Nanobody designs against a Caenorhabditis ubiquitin-like domain-containing protein

The starting design is a 114-residue nanobody that sits against a helix and neighbouring loops of a Caenorhabditis ubiquitin-like domain-containing protein. All structures and effects on binding are a prediction model's estimates, not measurements. Numbering is sequential along each chain.

Target: MSTPVPSPMDPLNRIIINVEGLGNFAEKYLFHPDLSIAKLLIRVACDLGRPLEHLCFMFNGIVIEGTETPNELGIKYDDEIEVILIYKRPVAIK

Starting design: QVQLVETGGGLVQPGGSLRLSCTASGFTFSDDLDTWYRQAPGKQRELVAVIFTDDGKTNYTDSVRGRFTISRDNTKNMVYLQMNSLKPEDTAVYYCNVFLNDSWGQGTQVTVSS

The two are predicted to dock like this:
């Protein structure tokens, strides 16, 4: 067998979420579907080396505000979140 | 029960420096993301800096990037925020936390005033 496949039997019951954008950024993240997605967004910002407030994340064209969980957003195993660069803050993160 | 204690705030002139410290007491098993937030009068609490404990990667809000540095001392279970080149708009109560902990300490007041 060549490689192990992620499994629903993961001890933490996590799913794979794909995040891509900004030209050539594409990474896979293992994330618990009932955990606040904010932790994923922060990890992506760290991996990109960009301030979180310069980034906008979307699932199926809908902006992720950061208070939701993957389950609340309907994000399923191997689904994709798009990340784009936004110019500015004036919108406070809640 | 986790309790968080922030120290190191004070009154400082613009351009000055402060180093904030965060200690946790009680039980803490969420070690993968330490945070600093701040809340200025009349504003919502905002994220200032984060550090992941597994690889040490950091992120900062744009207004403090290049001026503030988050760090941790694993041997003492302490988190720090080094604040340089302070500006009046940095005036706020500063709070540390760990991800998903919904209990907050009293915070430490930082006042930057000429």
């Amino acid at each position: 067998m060549s490689t192990p496949v992620p499994s629903p039997m993961d001890p933490l019951n996590r799913i794979i979420i794909n995040v891509e954008g900004l030209g050539n950024f594409a990474e896979k993240y293992l994330f618990h579907p009932d955990l606040s997605i904010a932790k994923l967004l922060i990890r992506v910002a760290c991996d990109l080396g960009r301030p979180l407030e310069h980034l906008c994340f979307m699932f199926n064209g809908i902006v992720i505000e950061g208070t939701e969980t993957p389950n609340e957003l309907g994000i399923k195993y191997d689904d994709e979140i798009e990340v784009i660069l936004i110019y500015k803050r004036p919108v406070a993160i809640k | 029960q986790v309790q968080l204690v922030e120290t190191g705030g004070g009154l400082v002139q613009p351009g000055g420096s402060l180093r904030l410290s965060c200690t946790a007491s009680g039980f803490t098993f969420s070690d993968d993301l330490d945070t600093w937030y701040r809340q200025a009068p009349g504003k919502q609490r905002e994220l200032v800096a984060v550090i992941f404990t597994d690889d040490g990667k950091t992120n900062y809000t744009d207004s403090v990037r290049g001026r503030f540095t988050i760090s941790r001392d694993n041997t003492k279970n302490m988190v720090y925020l080094q604040m340089n080149s302070l500006k009046p708009e940095d005036t706020a109560v500063y709070y540390c936390n760990v991800f998903l902990n919904d209990s907050w300490g009293q915070g430490t007041q930082v006042t930057v005033s000429s």

Binder L33, V50 and F52 gather around target I42, and binder F99 lies against target A38 and K39. In CDR2, D54 and D55 form salt bridges with target R43, K57 pairs with target D47, and N59 hydrogen-bonds to the backbone of target A45 and R50. Framework residues T61, D62 and R65 meet target P51, E53 and H54.

Design 1. N59W ranks worse than the start. The CDR2 asparagine bonds to the target backbone while resting against target A45 and C46. With tryptophan, the model cannot place the binder reliably. The indole is probably too bulky to reproduce the amide's fit.

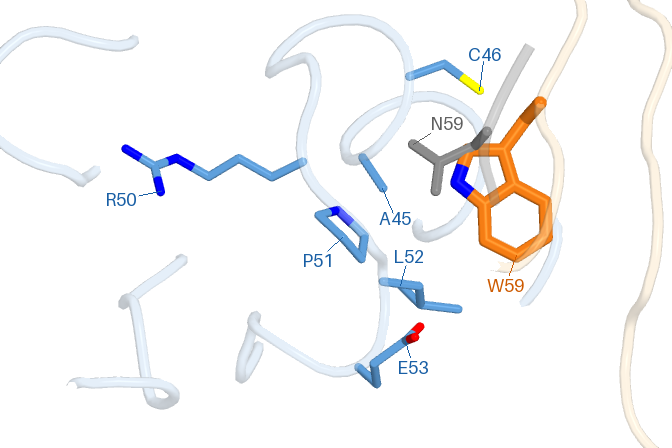
N59W near target A45, C46 and R50 to E53, with the old side chain gray, the new one orange and target residues blue. Throughout, dashed lines are the polar contacts of just the one model drawn; the description keeps to bonds found in a majority of the models.

Design 2. F99Y raises predicted affinity and becomes the running best. The CDR3 ring keeps its contact with target K39, trades target A38 for L35, and gains a hydrogen bond to the backbone of target S36. That bond plausibly comes from the added hydroxyl and outweighs binder N59 losing touch with target A45.

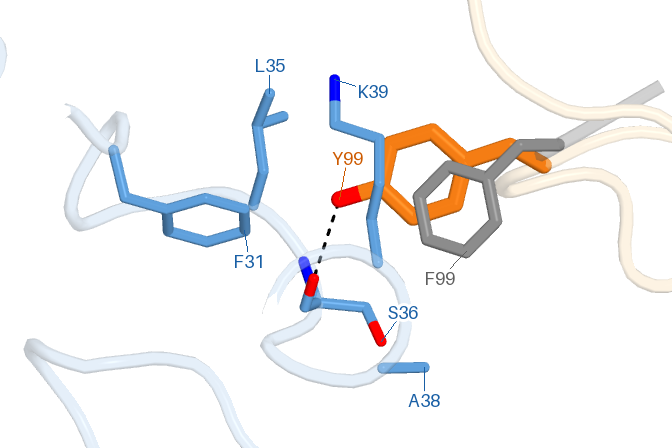
F99Y beside target F31, L35, S36, A38 and K39.

Design 3. D32M/F52L/T58D is much less likely to bind, by the model. In the running best, D32 in CDR1 forms a salt bridge with target K39, F52 covers target K39, I42, R43 and C46, and T58 only grazes target C46. The variant has no dependable placement. Losing the broad ring may matter most, but the edits are not separated.

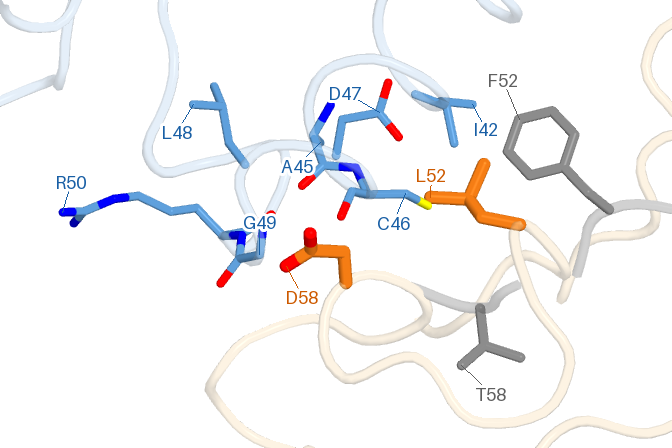
F52L/T58D laid onto the earlier pose, near target I42 and A45 to R50.

Design 4. Predicted affinity falls sharply with N59G/L100V. Glycine removes the amide that bonds to the backbone of target R50 and L52, while valine shortens a CDR3 side chain that touches target L35. The binding mode becomes uncertain, and either edit could contribute.

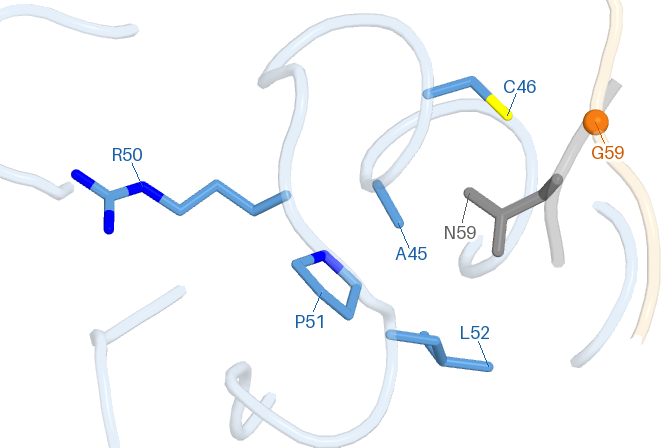
N59G near target A45, C46, R50, P51 and L52.

Design 5. F29G/S30D/Y99F ranks better and is carried forward. CDR1 positions 29 and 30 make no lasting target contact before or after. The restored F99 gives up the hydrogen bond and the contact with target L35, and lies against target S36, A38 and K39. Since tyrosine alone was favored in design 2, the gain may come from an altered CDR1 shape or charge, though the contacts do not show this.

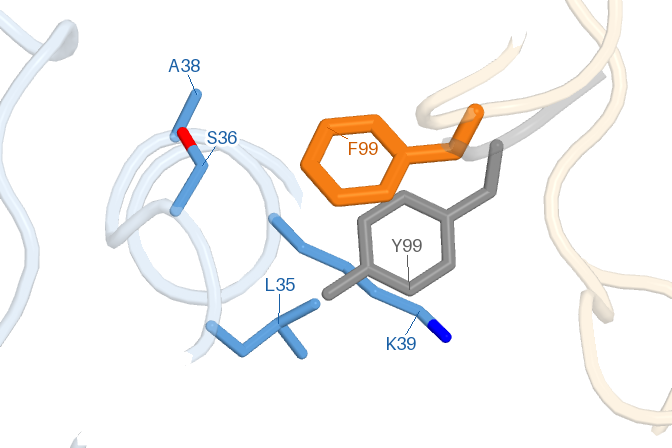
Y99F near target L35, S36, A38 and K39, with the old binder laid onto the new pose.

Design 6. N59D is predicted to be very damaging. In the running best, N59 bonds to the backbone of target A45, R50 and L52, whereas the aspartate variant finds no trustworthy pose. The side chains are similar in size, so chemistry is the likely cause: aspartate cannot donate hydrogen bonds and would put a negative charge near backbone carbonyls.

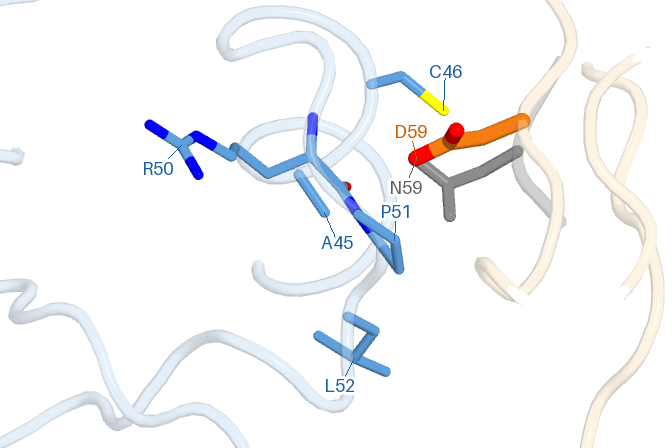
N59D near target A45, C46, R50, P51 and L52.

Design 7. F52Q ranks far worse. The CDR2 phenylalanine spans target K39, I42, R43 and C46, and with glutamine the model loses confidence in the complex. A flexible polar side chain is probably poor cover for this stretch of helix, where I42, C46 and the stems of the basic residues offer a nonpolar surface.

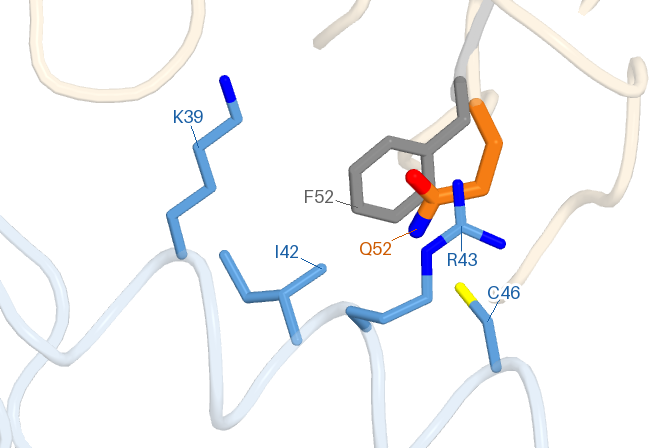
F52Q laid onto the earlier pose, near target K39, I42, R43 and C46.

Design 8. With D30F, predicted affinity is lower. Neither residue holds a contact with the target, so the interface does not explain the drop. An exposed aromatic ring may simply suit CDR1 less well than a soluble aspartate.

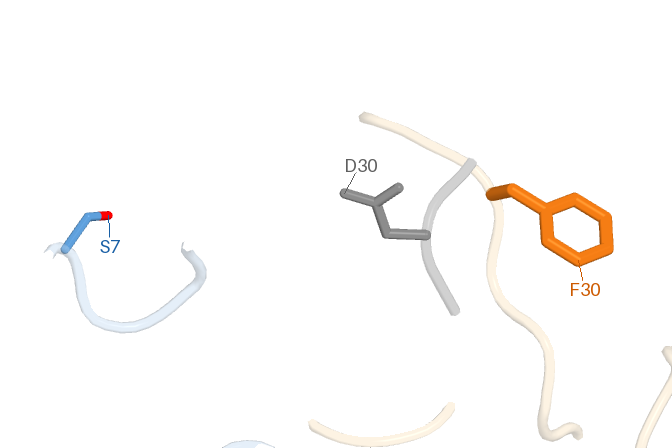
D30F with target S7.

Design 9. D30S/D32Y makes binding much less likely, by the model. Position 30 has no persistent contact to lose, but tyrosine removes the carboxylate of D32 that pairs with target K39. No reliable pose emerges. Lost negative charge or added bulk in CDR1 could be responsible, and neither edit is isolated.

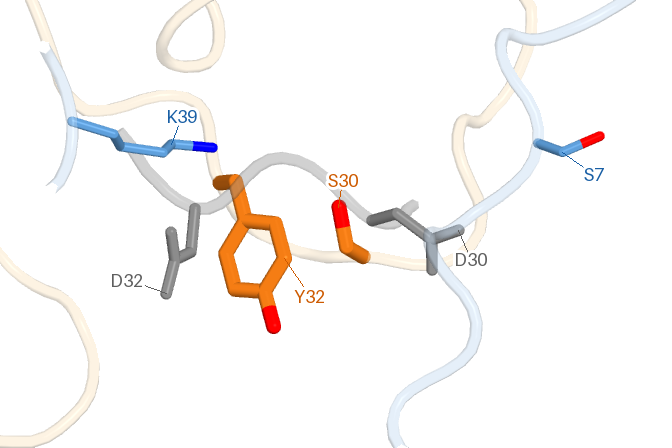
D30S/D32Y with target S7 and K39.

Design 10. L100G/D102N is predicted to be advantageous, and both edits join the running best. Glycine gives up the leucine's contact with target L35, and position 102, also in CDR3, stays clear of the target. Elsewhere, binder D31 gains a backbone hydrogen bond to target K39 and F99 reaches target I42, while the D32 salt bridge disappears. The loops may settle better against the helix. Neither lost contact seems essential.

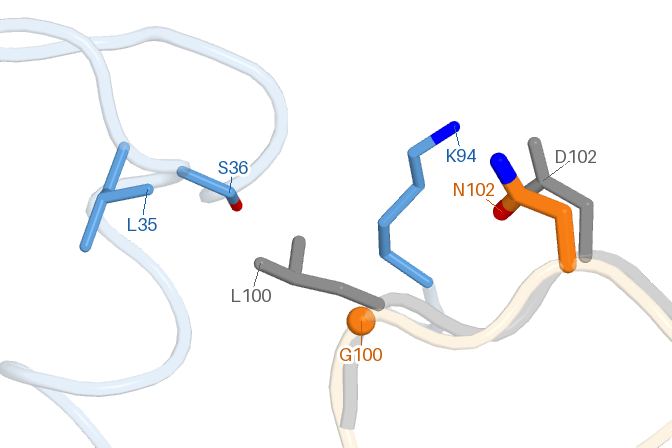
L100G/D102N with target L35, S36 and K94.

Design 11. D31M/F99Y ranks far below the running best. M31 loses the backbone hydrogen bond to target K39. Y99 touches target A38 and I42 but leaves S36 and K39, and does not recover the hydrogen bond of design 2. The D32 salt bridge returns and binder D62 moves away from the like charge of target E53, without rescuing the design. Either D31M is costly, or the benefit of tyrosine depends on the surrounding loops, or both.

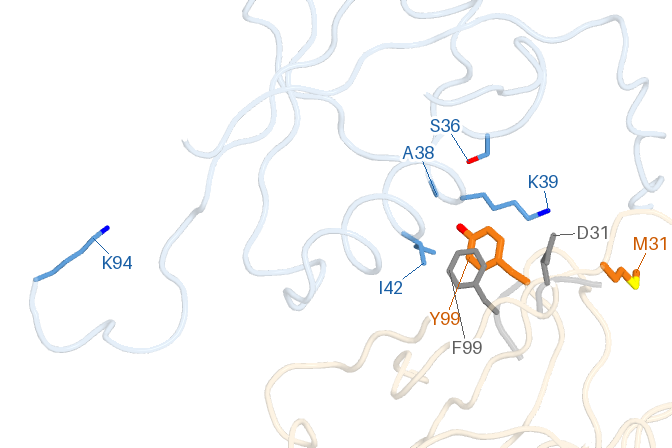
D31M/F99Y with target S36, A38, K39, I42 and K94.

Design 12. F52M brings a large fall in predicted affinity. Methionine still touches target R43 and C46 but misses I42. Binder D31 loses its bond to target K39 and F99 leaves target S36, although the D32 salt bridge reappears. Together with the glutamine and leucine variants, this suggests that the position needs the broad, rigid ring and that hydrophobicity alone is not enough.

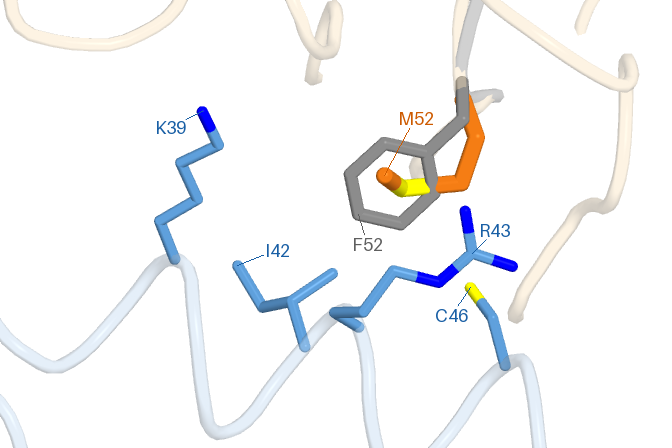
F52M against target K39, I42, R43 and C46.

Design 13. L33V is predicted to be severely damaging. The CDR1 leucine reaches target K39 and I42, while the shorter valine reaches only K39. Binder N59 also loses its bond to target L52, and F99 its contact with target S36. As in design 12, uncovering I42 appears to loosen other parts of the interface.

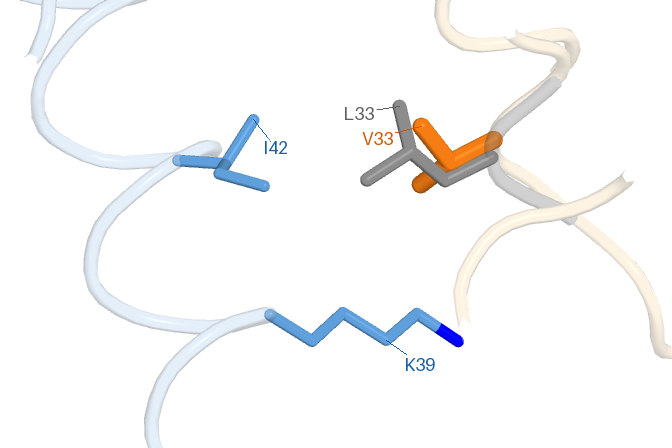
L33V beside target K39 and I42.

Design 14. Predicted affinity is far lower for K57V/T58Y/N59I. These CDR2 edits remove the salt bridge from K57 to target D47, enlarge a residue that just brushes target C46, and eliminate the amide that bonds to the backbone of target A45, R50 and L52. The model cannot settle on a pose. Valine would end the repulsion between K57 and target R43, but the lost polar pairings probably count for more.

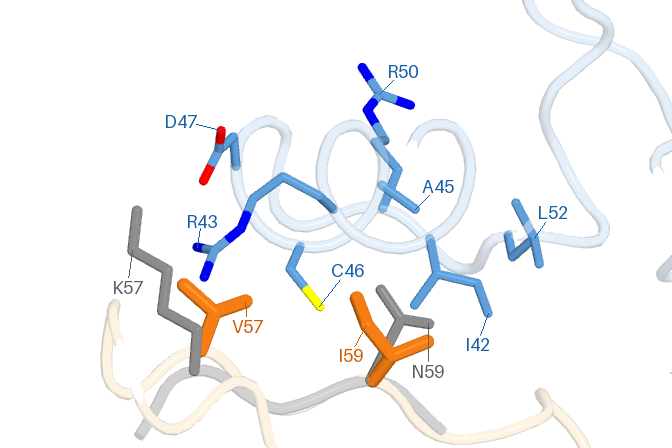
K57V/N59I laid onto the earlier pose, near target I42, R43, A45, C46, D47, R50 and L52.

Design 15. D34L is more likely to bind, by the model, and becomes the running best. This CDR1 position makes no sustained target contact in either form. Binder K57 no longer sits close to the like charge of target R43, and F99 loses contact with target I42. The benefit is presumably indirect, perhaps through firmer support for neighbouring L33.

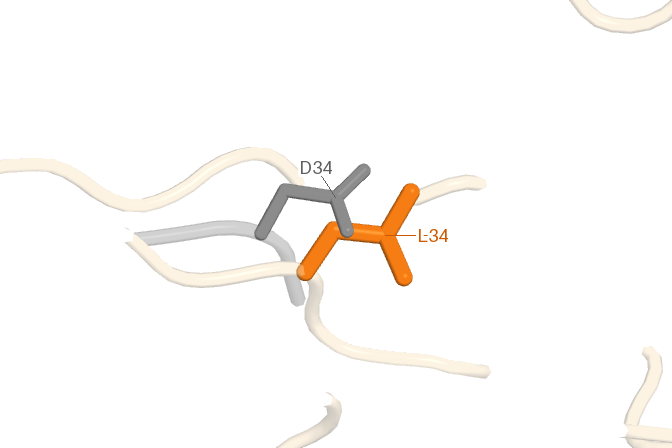
D34L, with no target residue close enough to be drawn.

Design 16. N59T ranks worse. Threonine keeps the hydrogen bond to the backbone of target R50 and touches C46, but loses the bond to L52. Binder V50 and F99 gain contact with target I42, D62 meets target P51, and D55 moves away from the like charge of target D47. However, binder D31 and L33 both leave target K39. A short hydroxyl side chain seems only a partial substitute for the amide.

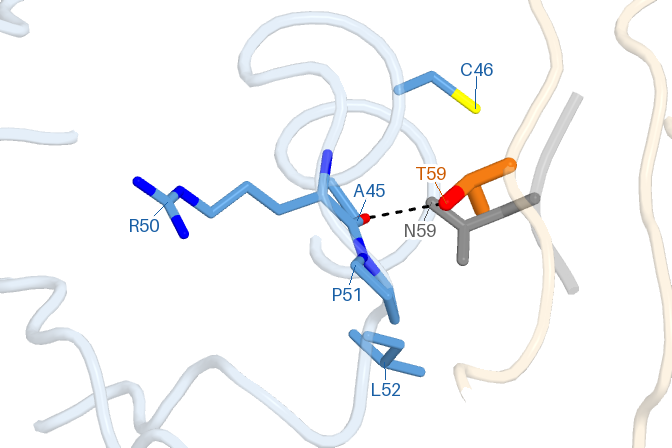
N59T near target A45, C46, R50, P51 and L52.

Design 17. L33F makes predicted affinity fall steeply. Leucine fits against target K39 and I42, and phenylalanine leaves the binder without a credible placement. With valine apparently too short and phenylalanine probably too large, the site seems closely matched to leucine.

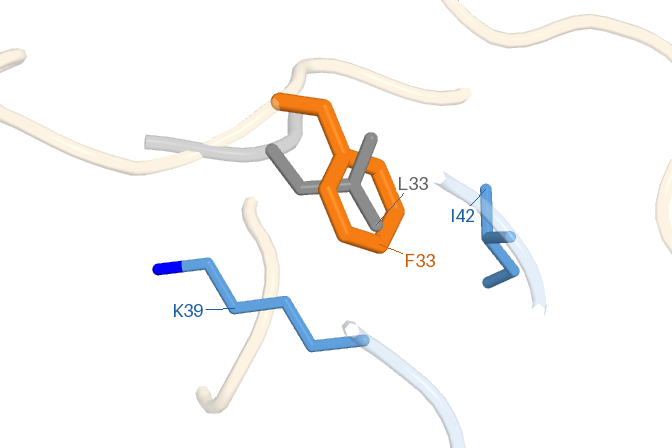
L33F beside target K39 and I42.

The overall best is design 15, which carries F29G/S30D/D34L/L100G/D102N. It ranks far better than the start, and its interface is predicted with confidence.

Final design: QVQLVETGGGLVQPGGSLRLSCTASGFTGDDDLLTWYRQAPGKQRELVAVIFTDDGKTNYTDSVRGRFTISRDNTKNMVYLQMNSLKPEDTAVYYCNVFGNNSWGQGTQVTVSS

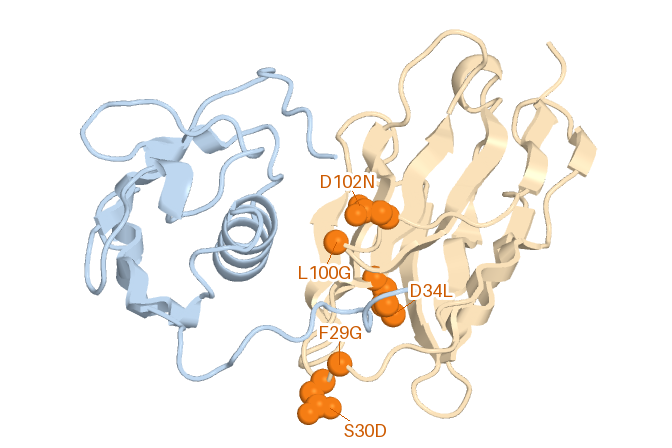
The whole final complex, with the target pale blue, the binder pale orange and side chains that differ from the start as orange spheres.

The predictions favor a closely fitted nonpolar cover over the target helix: leucine at binder 33 against target K39 and I42, and phenylalanine at 52 across target K39, I42, R43 and C46. An aromatic ring at 99 lies beside target S36 to K39, with phenylalanine retained and tyrosine helpful only in the starting context. At 59 they favor asparagine, a compact, neutral hydrogen-bond donor for the target backbone at R50 and L52.

Around this core, the best model pairs binder D54 and D55 with target R43, K57 with target D47, and the D31 backbone with target K39. Framework T61, D62 and R65 meet target P51, E53 and H54. None of these is tested by a single edit.

The predictions argue against resizing L33, replacing the ring of F52, or putting charge, bulk or a shorter side chain at 59. They favor leaving that core intact and exploring nearby CDR1 and CDR3 positions, since none of the edited residues in the best design holds a direct contact with the target.